Side-chain changes in a nanobody against a Devosia N-acetyltransferase domain protein

The target was an N-acetyltransferase domain-containing protein from an unclassified Devosia, or possibly one domain of it: MLIRPHARADADAIADILAAGWKQAYSQFMPRGFLAPRIDPAYRRAEIAEWLDDEFEPDTEALFVAEDENGIAGFIHMAMGDKGDVGAAGHVSLLYVDPDSQRRGIGRALLAEGVRWLAGKSPGPLALSAYADNPHRFAYAALGGIEAKRVRHGIDGTDVESVIYLWPDPSVLSG

The starting binder was a nanobody (VHH) of 113 residues: EVQLVESGGGVVQPGGSLRLSCVASRITYSLYRIAWYRQTPGNQRDWLATIIGNDITKYADSVKGRFTVSRDNAKNTVYLQMNSLRPEDTALYYCRDFTEGYWGQGTLVTVSS

This is the structural model for those sequences.
């Protein structure tokens, strides 16, 4: 298992994992119209390509991939800034492990690398937002994430709630 | 429901200016990353500008020097100031929150004499 910065060639694998991760985690509570493009690999591949080519800014964000003998098994997207107004220096924007590669510590390895990146850029607390109805979110509490805030989203006429987890000292994740 | 709502579009003469607004509703925290796009008849959606956090900005070459993106966190609003407008800037303008996957419905800008 190698954790490394992304390369442009990783874009399709990242997009495929993102689509698969959304399908696995959110299909039971997200409105179908909102979900449909987000679980479509073709839509995600176009979206990720556009993001990496046009918007991605390495001075303020980072994208790491987990690579094994079978290819890309997961990724993390880190960004600087206080998402959620919880006092964070940075946040986990995306964290997905290929459903076929889960429960092998890949998500924790990606988190550890993201924390090291943030410490090098702007030491301080880390935030992560997860939908309240996502059962996988309890892994963040088990890793020492403190529930700092809940926020509500109106999505296609459905109220969806997110939990913002905070690690005041995120070095607990890296080491 | 969460909405990104664009406003400030209209008809303006070449060389004129407009300020577009993107307001997020029903979100109880600041949007971190907002991008502006436009779509012309014939239908390519073009990226224009992104603001990350309070002051990190990035611009497409086609608008650099003419367009400025900014934000007012107290109003949960992102602005696109468009100066020296040209007929080719005629388009439907969208804002987008990549992280949460939201798009606005768009505001029309028409540049004509």
């Amino acid at each position: 298992m190698l954790i490394r910065p992304h390369a442009r060639a990783d874009a399709d694998a990242i997009a495929d994992i993102l689509a698969a991760g959304w399908k696995q985690a959110y299909s039971q509570f997200m409105p179908r119209g909102f979900l449909a493009p987000r679980i479509d690999p073709a839509y995600r591949r176009a979206e990720i390509a556009e993001w990496l080519d046009d918007e991605f800014e390495p001075d303020t964000e980072a994208l790491f991939v987990a690579e094994d003998e079978n290819g890309i098994a997961g990724f993390i997207h880190m960004a600087m800034g206080d998402k959620g107004d919880v006092g964070a220096a940075g946040h986990v924007s995306l964290l997905y492990v290929d459903p076929d590669s889960q429960r092998r510590g890949i998500g924790r390895a990606l988190l550890a690398e993201g924390v090291r990146w943030l410490a090098g850029k702007s030491p301080g607390p880390l935030a992560l937002s997860a939908y309240a109805d996502n059962p996988h979110r309890f892994a963040y509490a088990a890793l020492g994430g403190i529930e700092a805030k809940r926020v509500r989203h109106g999505i296609d006429g459905t109220d969806v709630e997110s939990v913002i987890y905070l690690w005041p000292d995120p070095s607990v994740l890296s080491g | 429901e969460v909405q990104l709502v664009e406003s400030g579009g209209g008809v303006v003469q070449p060389g004129g200016s407009l300020r577009l607004s993107c307001v997020a509703s029903r979100i109880t925290y600041s949007l971190y990353r907002i991008a502006w796009y436009r779509q012309t008849p014939g239908n390519q959606r073009d990226w224009l500008a992104t603001i990350i956090g309070n002051d990190i900005t990035k611009y497409a070459d086609s608008v650099k020097g003419r367009f400025t993106v900014s934000r007012d966190n107290a109003k949960n609003t992102v602005y696109l100031q468009m100066n020296s407008l040209r007929p080719e800037d005629t388009a439907l303008y969208y804002c987008r929150d990549f992280t949460e996957g939201y798009w606005g419905q768009g505001t029309l800008v028409t540049v004509s004499s």

The site on the target included an acidic stretch (Glu47, Glu50, Asp54, Glu55 and Glu61) around Trp51, the helical residues Phe34 and Arg38, and two segments of strand and loop, one around Met80 and one from Val151 to Asp159. At the start, the binder's CDR1 reached both segments and part of the acidic stretch, while CDR3 lay against the helices, with further contacts from CDR2 and the framework. Numbering is sequential along each chain and follows no antibody scheme.

All structures and outcomes were computed, so each verdict is a prediction and not a laboratory measurement. Every step changed the binder and was compared with the running best from which it was made.

Gly101→Arg, in CDR3, came first and ranked about the same as the starting design, which was kept. The glycine backbone had hydrogen-bonded to target Arg38, whereas the new arginine only grazed that residue, and binder Arg96 lost its salt bridge to target Glu47. The contacts did not explain why these losses cost nothing evident.

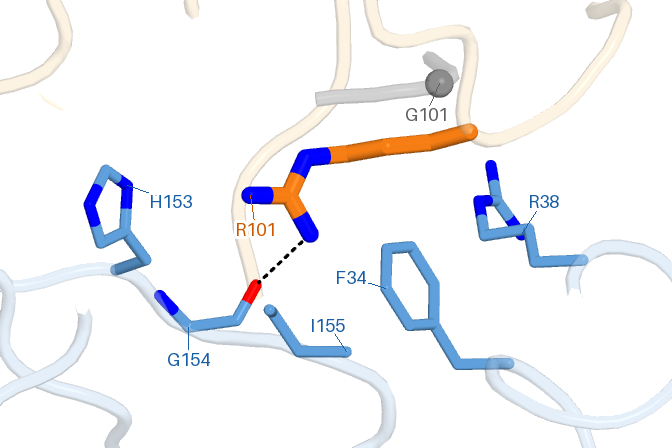
Gly101→Arg near target Phe34, Arg38 and His153, with the old binder laid onto the new pose; in the close-ups, the old side chain is gray, the new one orange and target residues blue. In every panel, a dashed line is a polar contact in that particular model; the text goes by what most predictions agree on, which may be fewer bonds.

With Arg33→His + Phe98→Val, computed binding went down sharply. Arg33 in CDR1 had formed salt bridges with target Glu55 and Glu61, and Phe98 in CDR3 had rested against target Glu47 and Trp51. The variant could not be placed reliably on the target. Shorter side chains may have given up both charge pairing and nonpolar contact, but their effects could not be separated.

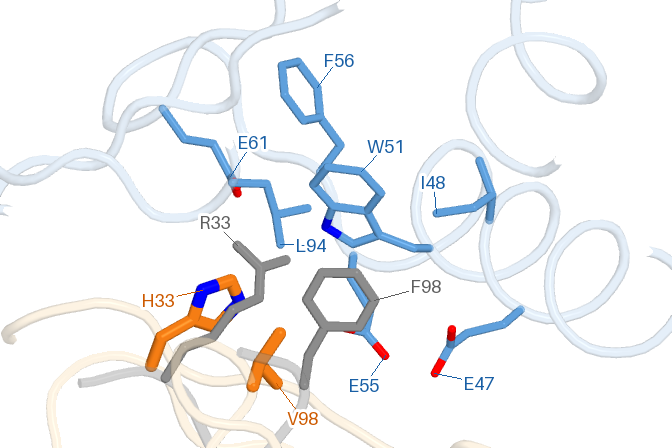
Arg33→His + Phe98→Val among target Glu47, Trp51, Glu55 and Glu61.

Arg33→Phe + Gly101→Ser ranked far worse than the starting design. No dependable binding geometry emerged. Phenylalanine could not supply the arginine's salt bridges, and serine may have constrained the backbone that bonded to target Arg38. Either change could have been responsible.

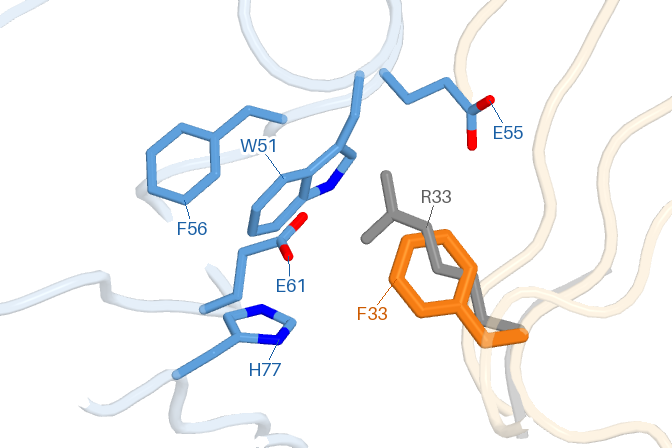
Arg33→Phe near target Trp51, Glu55 and Glu61, with the variant laid onto the earlier design's pose.

The next step, Tyr29→Ser + Gly53→Ser, was computed to be favorable and became the running best. Tyr29 in CDR1 had lain across target Lys83, Gly84, Val151 and His153, and serine kept only the Val151 contact. Position 53 in CDR2 had no consistent partner before or after. Elsewhere, backbone-to-backbone hydrogen bonds appeared from binder Arg26 to target Gly154 and from binder Thr28 to target Arg152. Removing the bulky ring may have let CDR1 settle along the target strand, although neither change was tested alone.

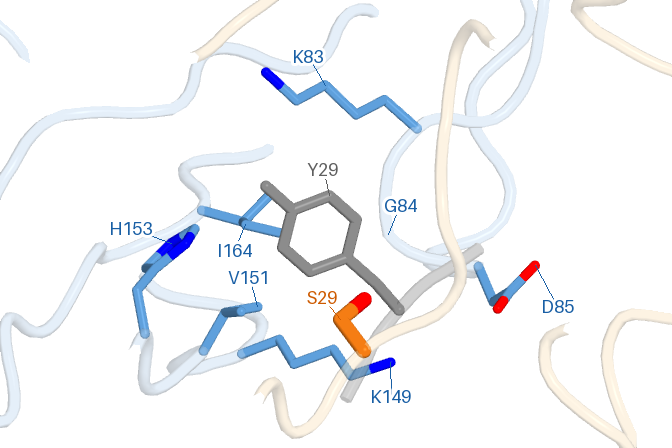
Tyr29→Ser beside target Lys83, Gly84, Val151 and His153.

On that design, Arg33→Tyr was computed to be strongly unfavorable and was not kept. It removed the salt bridges to target Glu55 and Glu61, and the resulting complex was too uncertain to interpret. At this stage the binder appeared to depend on that charge pairing.

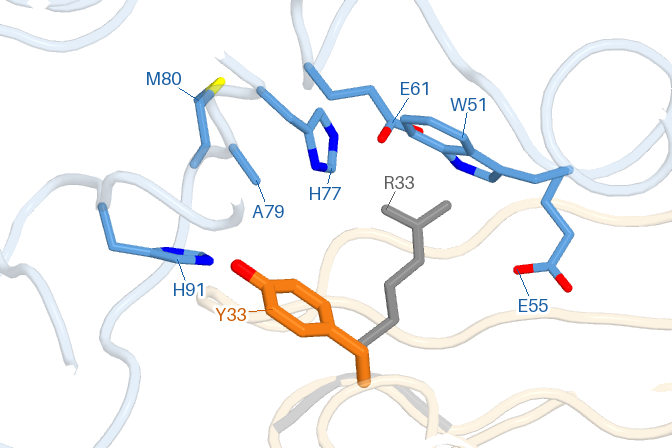
Arg33→Tyr near target Glu55, Glu61 and Ala79, with the variant laid onto the earlier design's pose.

Glu100→Thr + Tyr102→Phe, both in CDR3, ranked far worse than the running best. Glu100 had only brushed target Phe34, Arg38, Tyr131 and His153, and threonine did the same without reaching Tyr131. Phe102 stayed against target Phe34 and added Ile155, but lacked the tyrosine's hydrogen bond to target His153. Binder Arg26 also lost its backbone bond and packing with target Gly154. The hydroxyl may have helped secure this edge of the interface, though the change at 100 could share the blame.

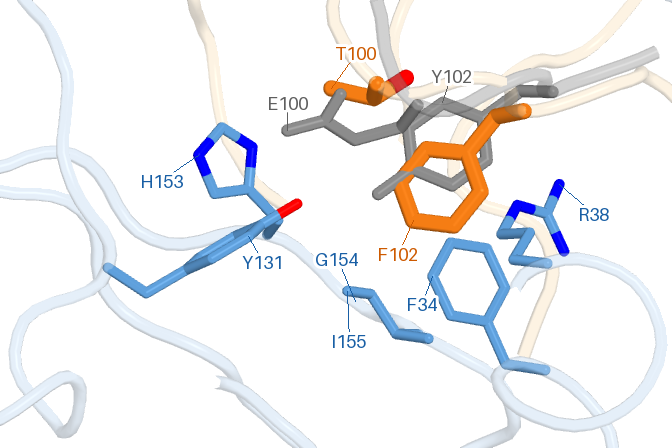
Glu100→Thr + Tyr102→Phe among target Phe34, Tyr131, His153 and Ile155.

After Arg96→Met + Glu100→Lys, computed binding went down steeply, and the pair was discarded. Arg96 in CDR3 had made a salt bridge with target Glu47, which neutral methionine could not replace, while lysine reversed the charge at a lightly engaged position. With no trustworthy placement of the variant, an electrostatic cause remained a guess.

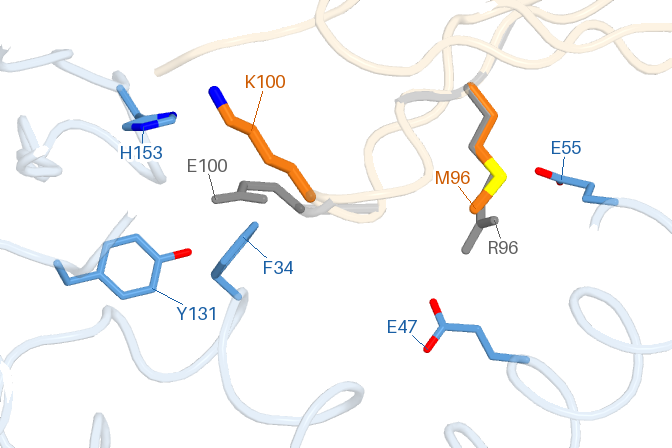
Arg96→Met + Glu100→Lys near target Phe34, Glu47 and Tyr131, with the variant laid onto the earlier design's pose.

Ile52→Thr + Glu100→Tyr ranked worse, leaving the running best unchanged. In CDR2, threonine gave up the isoleucine's faint contact with target Met80 and Gly81. Tyr100 settled against target His153, but binder Val2 and Arg26 both lost their contacts with neighboring target Gly154, including the backbone bond. The ring may have gained its contact at the expense of that pairing.

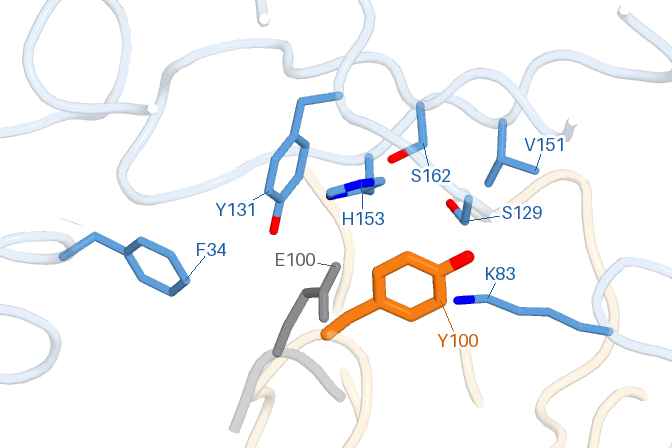
Glu100→Tyr among target Phe34, Lys83, Tyr131 and His153.

With Tyr32→Phe + Ala35→Val, computed binding went up, and both CDR1 changes were carried forward. Phe32 lost the tyrosine's hydrogen bonds to target His91 and the Met80 backbone, but nestled against target Gly81 and Asp82 as well as Lys83 and His91. Val35 pressed on target Glu55, which alanine had scarcely reached. Binder Lys58 and Phe98 also gained contacts with that glutamate, and binder Thr99 bonded to target Lys83, while the two backbone bonds to target Arg152 and Gly154 disappeared. Binder Glu1 no longer sat near the like charge of target Asp156. A closer fit around target Glu55 plausibly outweighed the losses, but neither change could be credited alone.

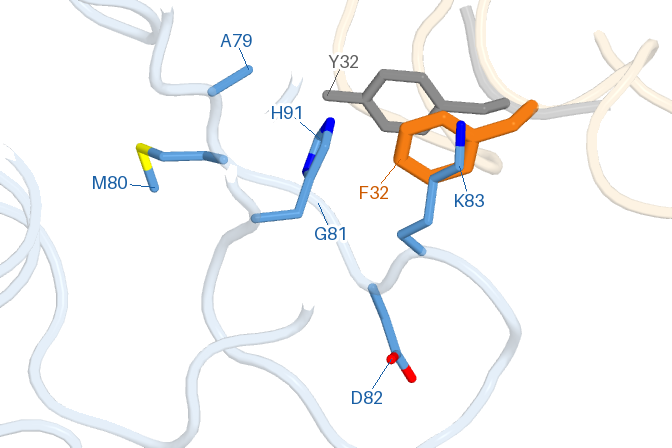
Tyr32→Phe beside target Met80, Gly81, Asp82, Lys83 and His91.

Glu100→Met was computed to be unfavorable, so glutamate stayed. In the running best, Glu100 now lay against target Phe34, hydrogen-bonded to target Tyr131 and used its backbone to bond to target Arg38. Methionine kept all these partners but could only pack against Tyr131. Farther away, the salt bridges from binder Arg33 to target Glu55 and binder Arg45 to target Glu50 were lost, although some hydrogen bonds were gained. This suggested that nonpolar contact at 100 was a poor substitute for the carboxylate.

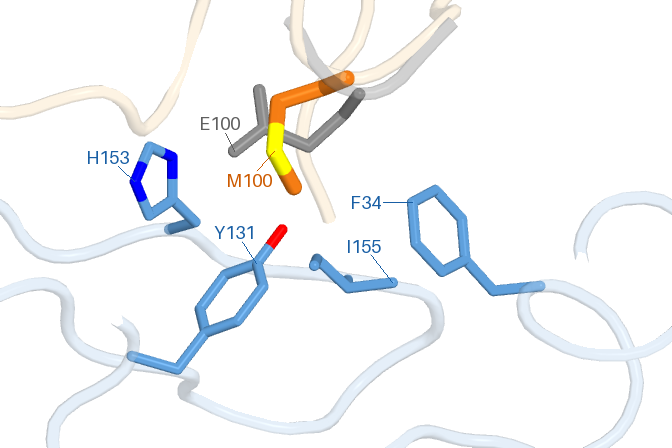
Glu100→Met beside target Phe34, Tyr131, His153 and Ile155.

Arg26→His + Val35→Arg ranked far worse and was dropped. Arg26 in CDR1 had touched target His153 and paired with target Asp159, despite the nearby positive charge of target Arg152. Val35 had sat against target Glu55. The variant had no reliable bound position, so the cause was uncertain. The loss of that charge pair was one possibility, and too little room for arginine at 35 was another.

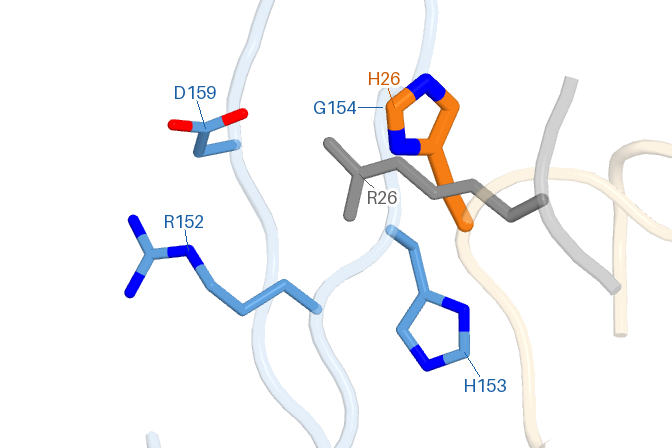
Arg26→His near target Arg152, His153, Gly154 and Asp159.

Arg33→Tyr, made on the design carrying Phe32 and Val35, ranked better and became the running best. In place of salt bridges to target Glu55 and Glu61, tyrosine hydrogen-bonded to Glu61 and packed against it and target Ala79. Binder Arg26 and Thr28 recovered their backbone bonds to target Gly154 and Arg152, though some contacts with target Glu50 and Glu55 were lost, including that of binder Val35. The same change had been strongly unfavorable alongside Tyr32 and Ala35, so its value depended on its neighbors. They may have seated the binder in a way that accommodated the ring.

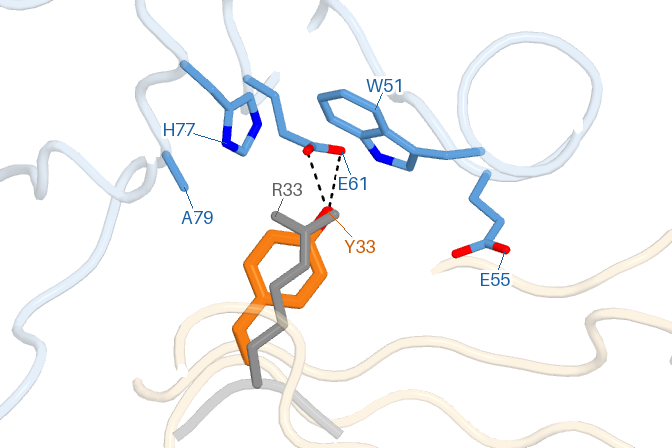
Arg33→Tyr among target Trp51, Glu55, Glu61, His77 and Ala79.

Phe32→Tyr + Gly101→Asp was computed to be favorable, and both changes were kept. Tyr32 retained the phenylalanine's packing and added hydrogen bonds to the backbone of target Ala79 and Met80. Asp101 preserved the backbone bond to target Arg38 and formed salt bridges with target Arg38 and Arg44, at the price of lying near target Glu47. An acid plausibly suited these arginines better than the arginine or serine tried earlier. Both changes added polar contacts, however, and their shares of the gain were unknown.

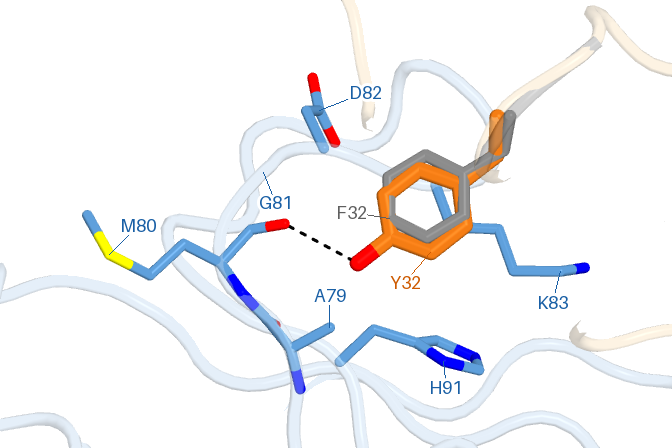
Phe32→Tyr beside target Ala79, Met80, Lys83 and His91.

Ser53→Gly + Asn54→Tyr sent computed binding far down and was not adopted. Ser53 had by now acquired a hydrogen bond to the backbone of target Asp82, which glycine lost. Neither residue at binder position 54 made a lasting contact. The binder shifted on the target, and its Gln3 lost a bond to the backbone of target Gly154. An altered CDR2 shape might explain such a distant effect.

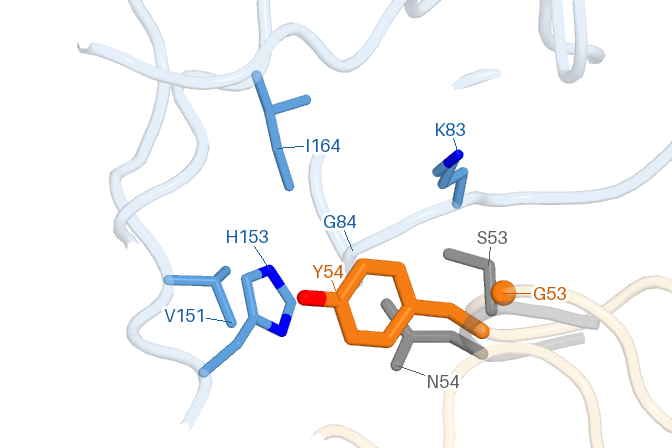
Ser53→Gly + Asn54→Tyr with target Lys83, Gly84, Val151 and His153, the old binder laid onto the new pose.

Tyr32→Val + Tyr102→Lys ranked far worse than the running best. Tyr32 had fitted against target Ala79 to Lys83 and His91. Tyr102 had lain among target Phe34, His153 and Ile155, hydrogen-bonding to the histidine. No convincing complex was predicted, perhaps because two aromatic anchors were removed together.

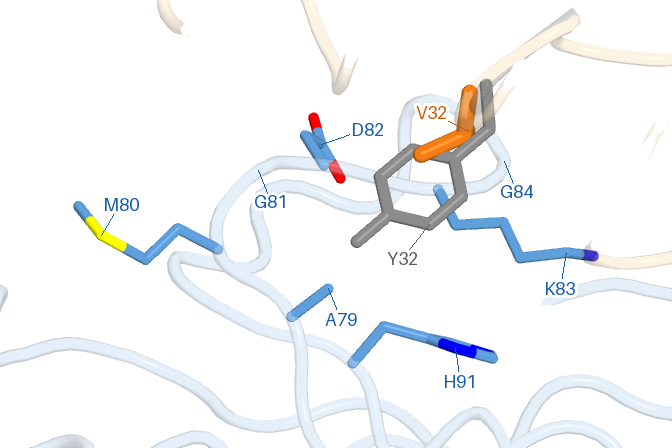
Tyr32→Val near target Met80, Lys83 and His91, with the variant laid onto the earlier design's pose.

Thr28→Phe + Ser30→Thr left computed binding essentially unchanged, and the running best stood. Phe28 kept the packing and backbone-to-backbone bond with target Arg152, losing only the threonine's side-chain hydrogen bond. Thr30 bonded to target Asp85 just as serine had. These CDR1 changes were probably tolerated because they preserved the backbone pairing at 28 and the hydroxyl at 30.

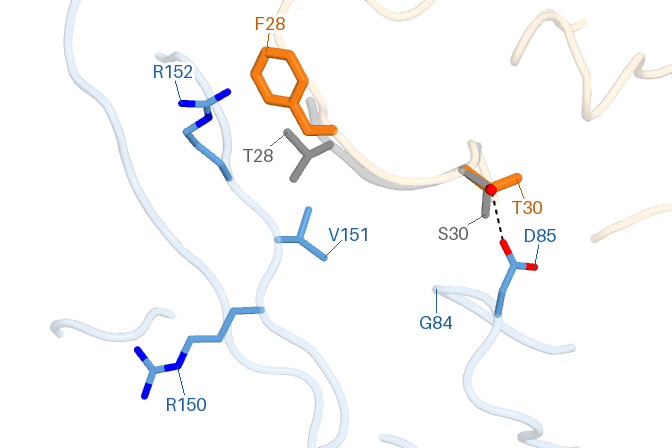
Thr28→Phe + Ser30→Thr beside target Asp85, Val151 and Arg152.

The best design overall carried Tyr29→Ser + Arg33→Tyr + Ala35→Val + Gly53→Ser + Gly101→Asp, with position 32 back at its original tyrosine. It ranked far better than the start, and its interface was predicted with confidence.

Its sequence was: EVQLVESGGGVVQPGGSLRLSCVASRITSSLYYIVWYRQTPGNQRDWLATIISNDITKYADSVKGRFTVSRDNAKNTVYLQMNSLRPEDTALYYCRDFTEDYWGQGTLVTVSS

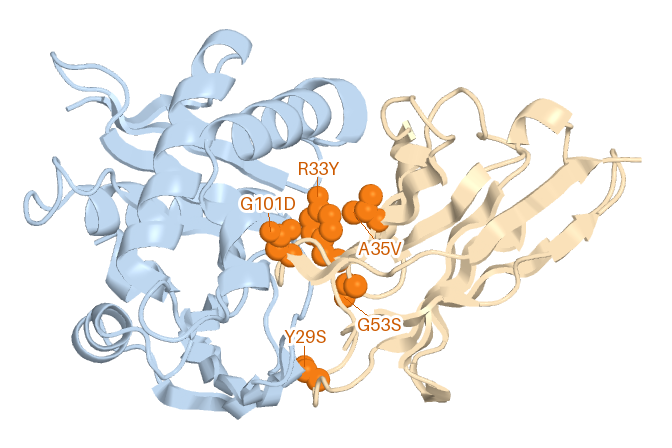
The whole final complex, with the target in pale blue, the binder in pale orange and side chains that differ from the start as orange spheres.

Taken together, the predictions favored a binder whose aromatic residues both packed and hydrogen-bonded: Tyr32 against the target segment around Met80, Tyr33 at target Glu61, and Tyr102 at target Phe34 and His153. Binder Phe98 covered target Trp51. Tyrosine at 33 was favored only in designs with Val35, and before that every variant lacking Arg33 ranked far worse. Serines at 29 and 53 were favored as a pair, and came with backbone pairing from binder positions 26 and 28 to target Gly154 and Arg152.

The predictions also favored matching charges locally, even though much of the site was acidic. Binder Arg26, Arg45, Lys58 and Arg96 met target Asp159, Glu50, Glu57 and Glu47, respectively, while binder Glu100 met target Lys83 and binder Asp101 met target Arg38 and Arg44. Binder positions 28 and 30 had some latitude. The changes to avoid, on these predictions, were replacing Glu100 and, on the weaker evidence of paired changes, losing the rings at 32, 98 or 102, the hydroxyl at 102 or the arginines at 26 and 96, placing arginine at 35, or combining glycine at 53 with tyrosine at 54.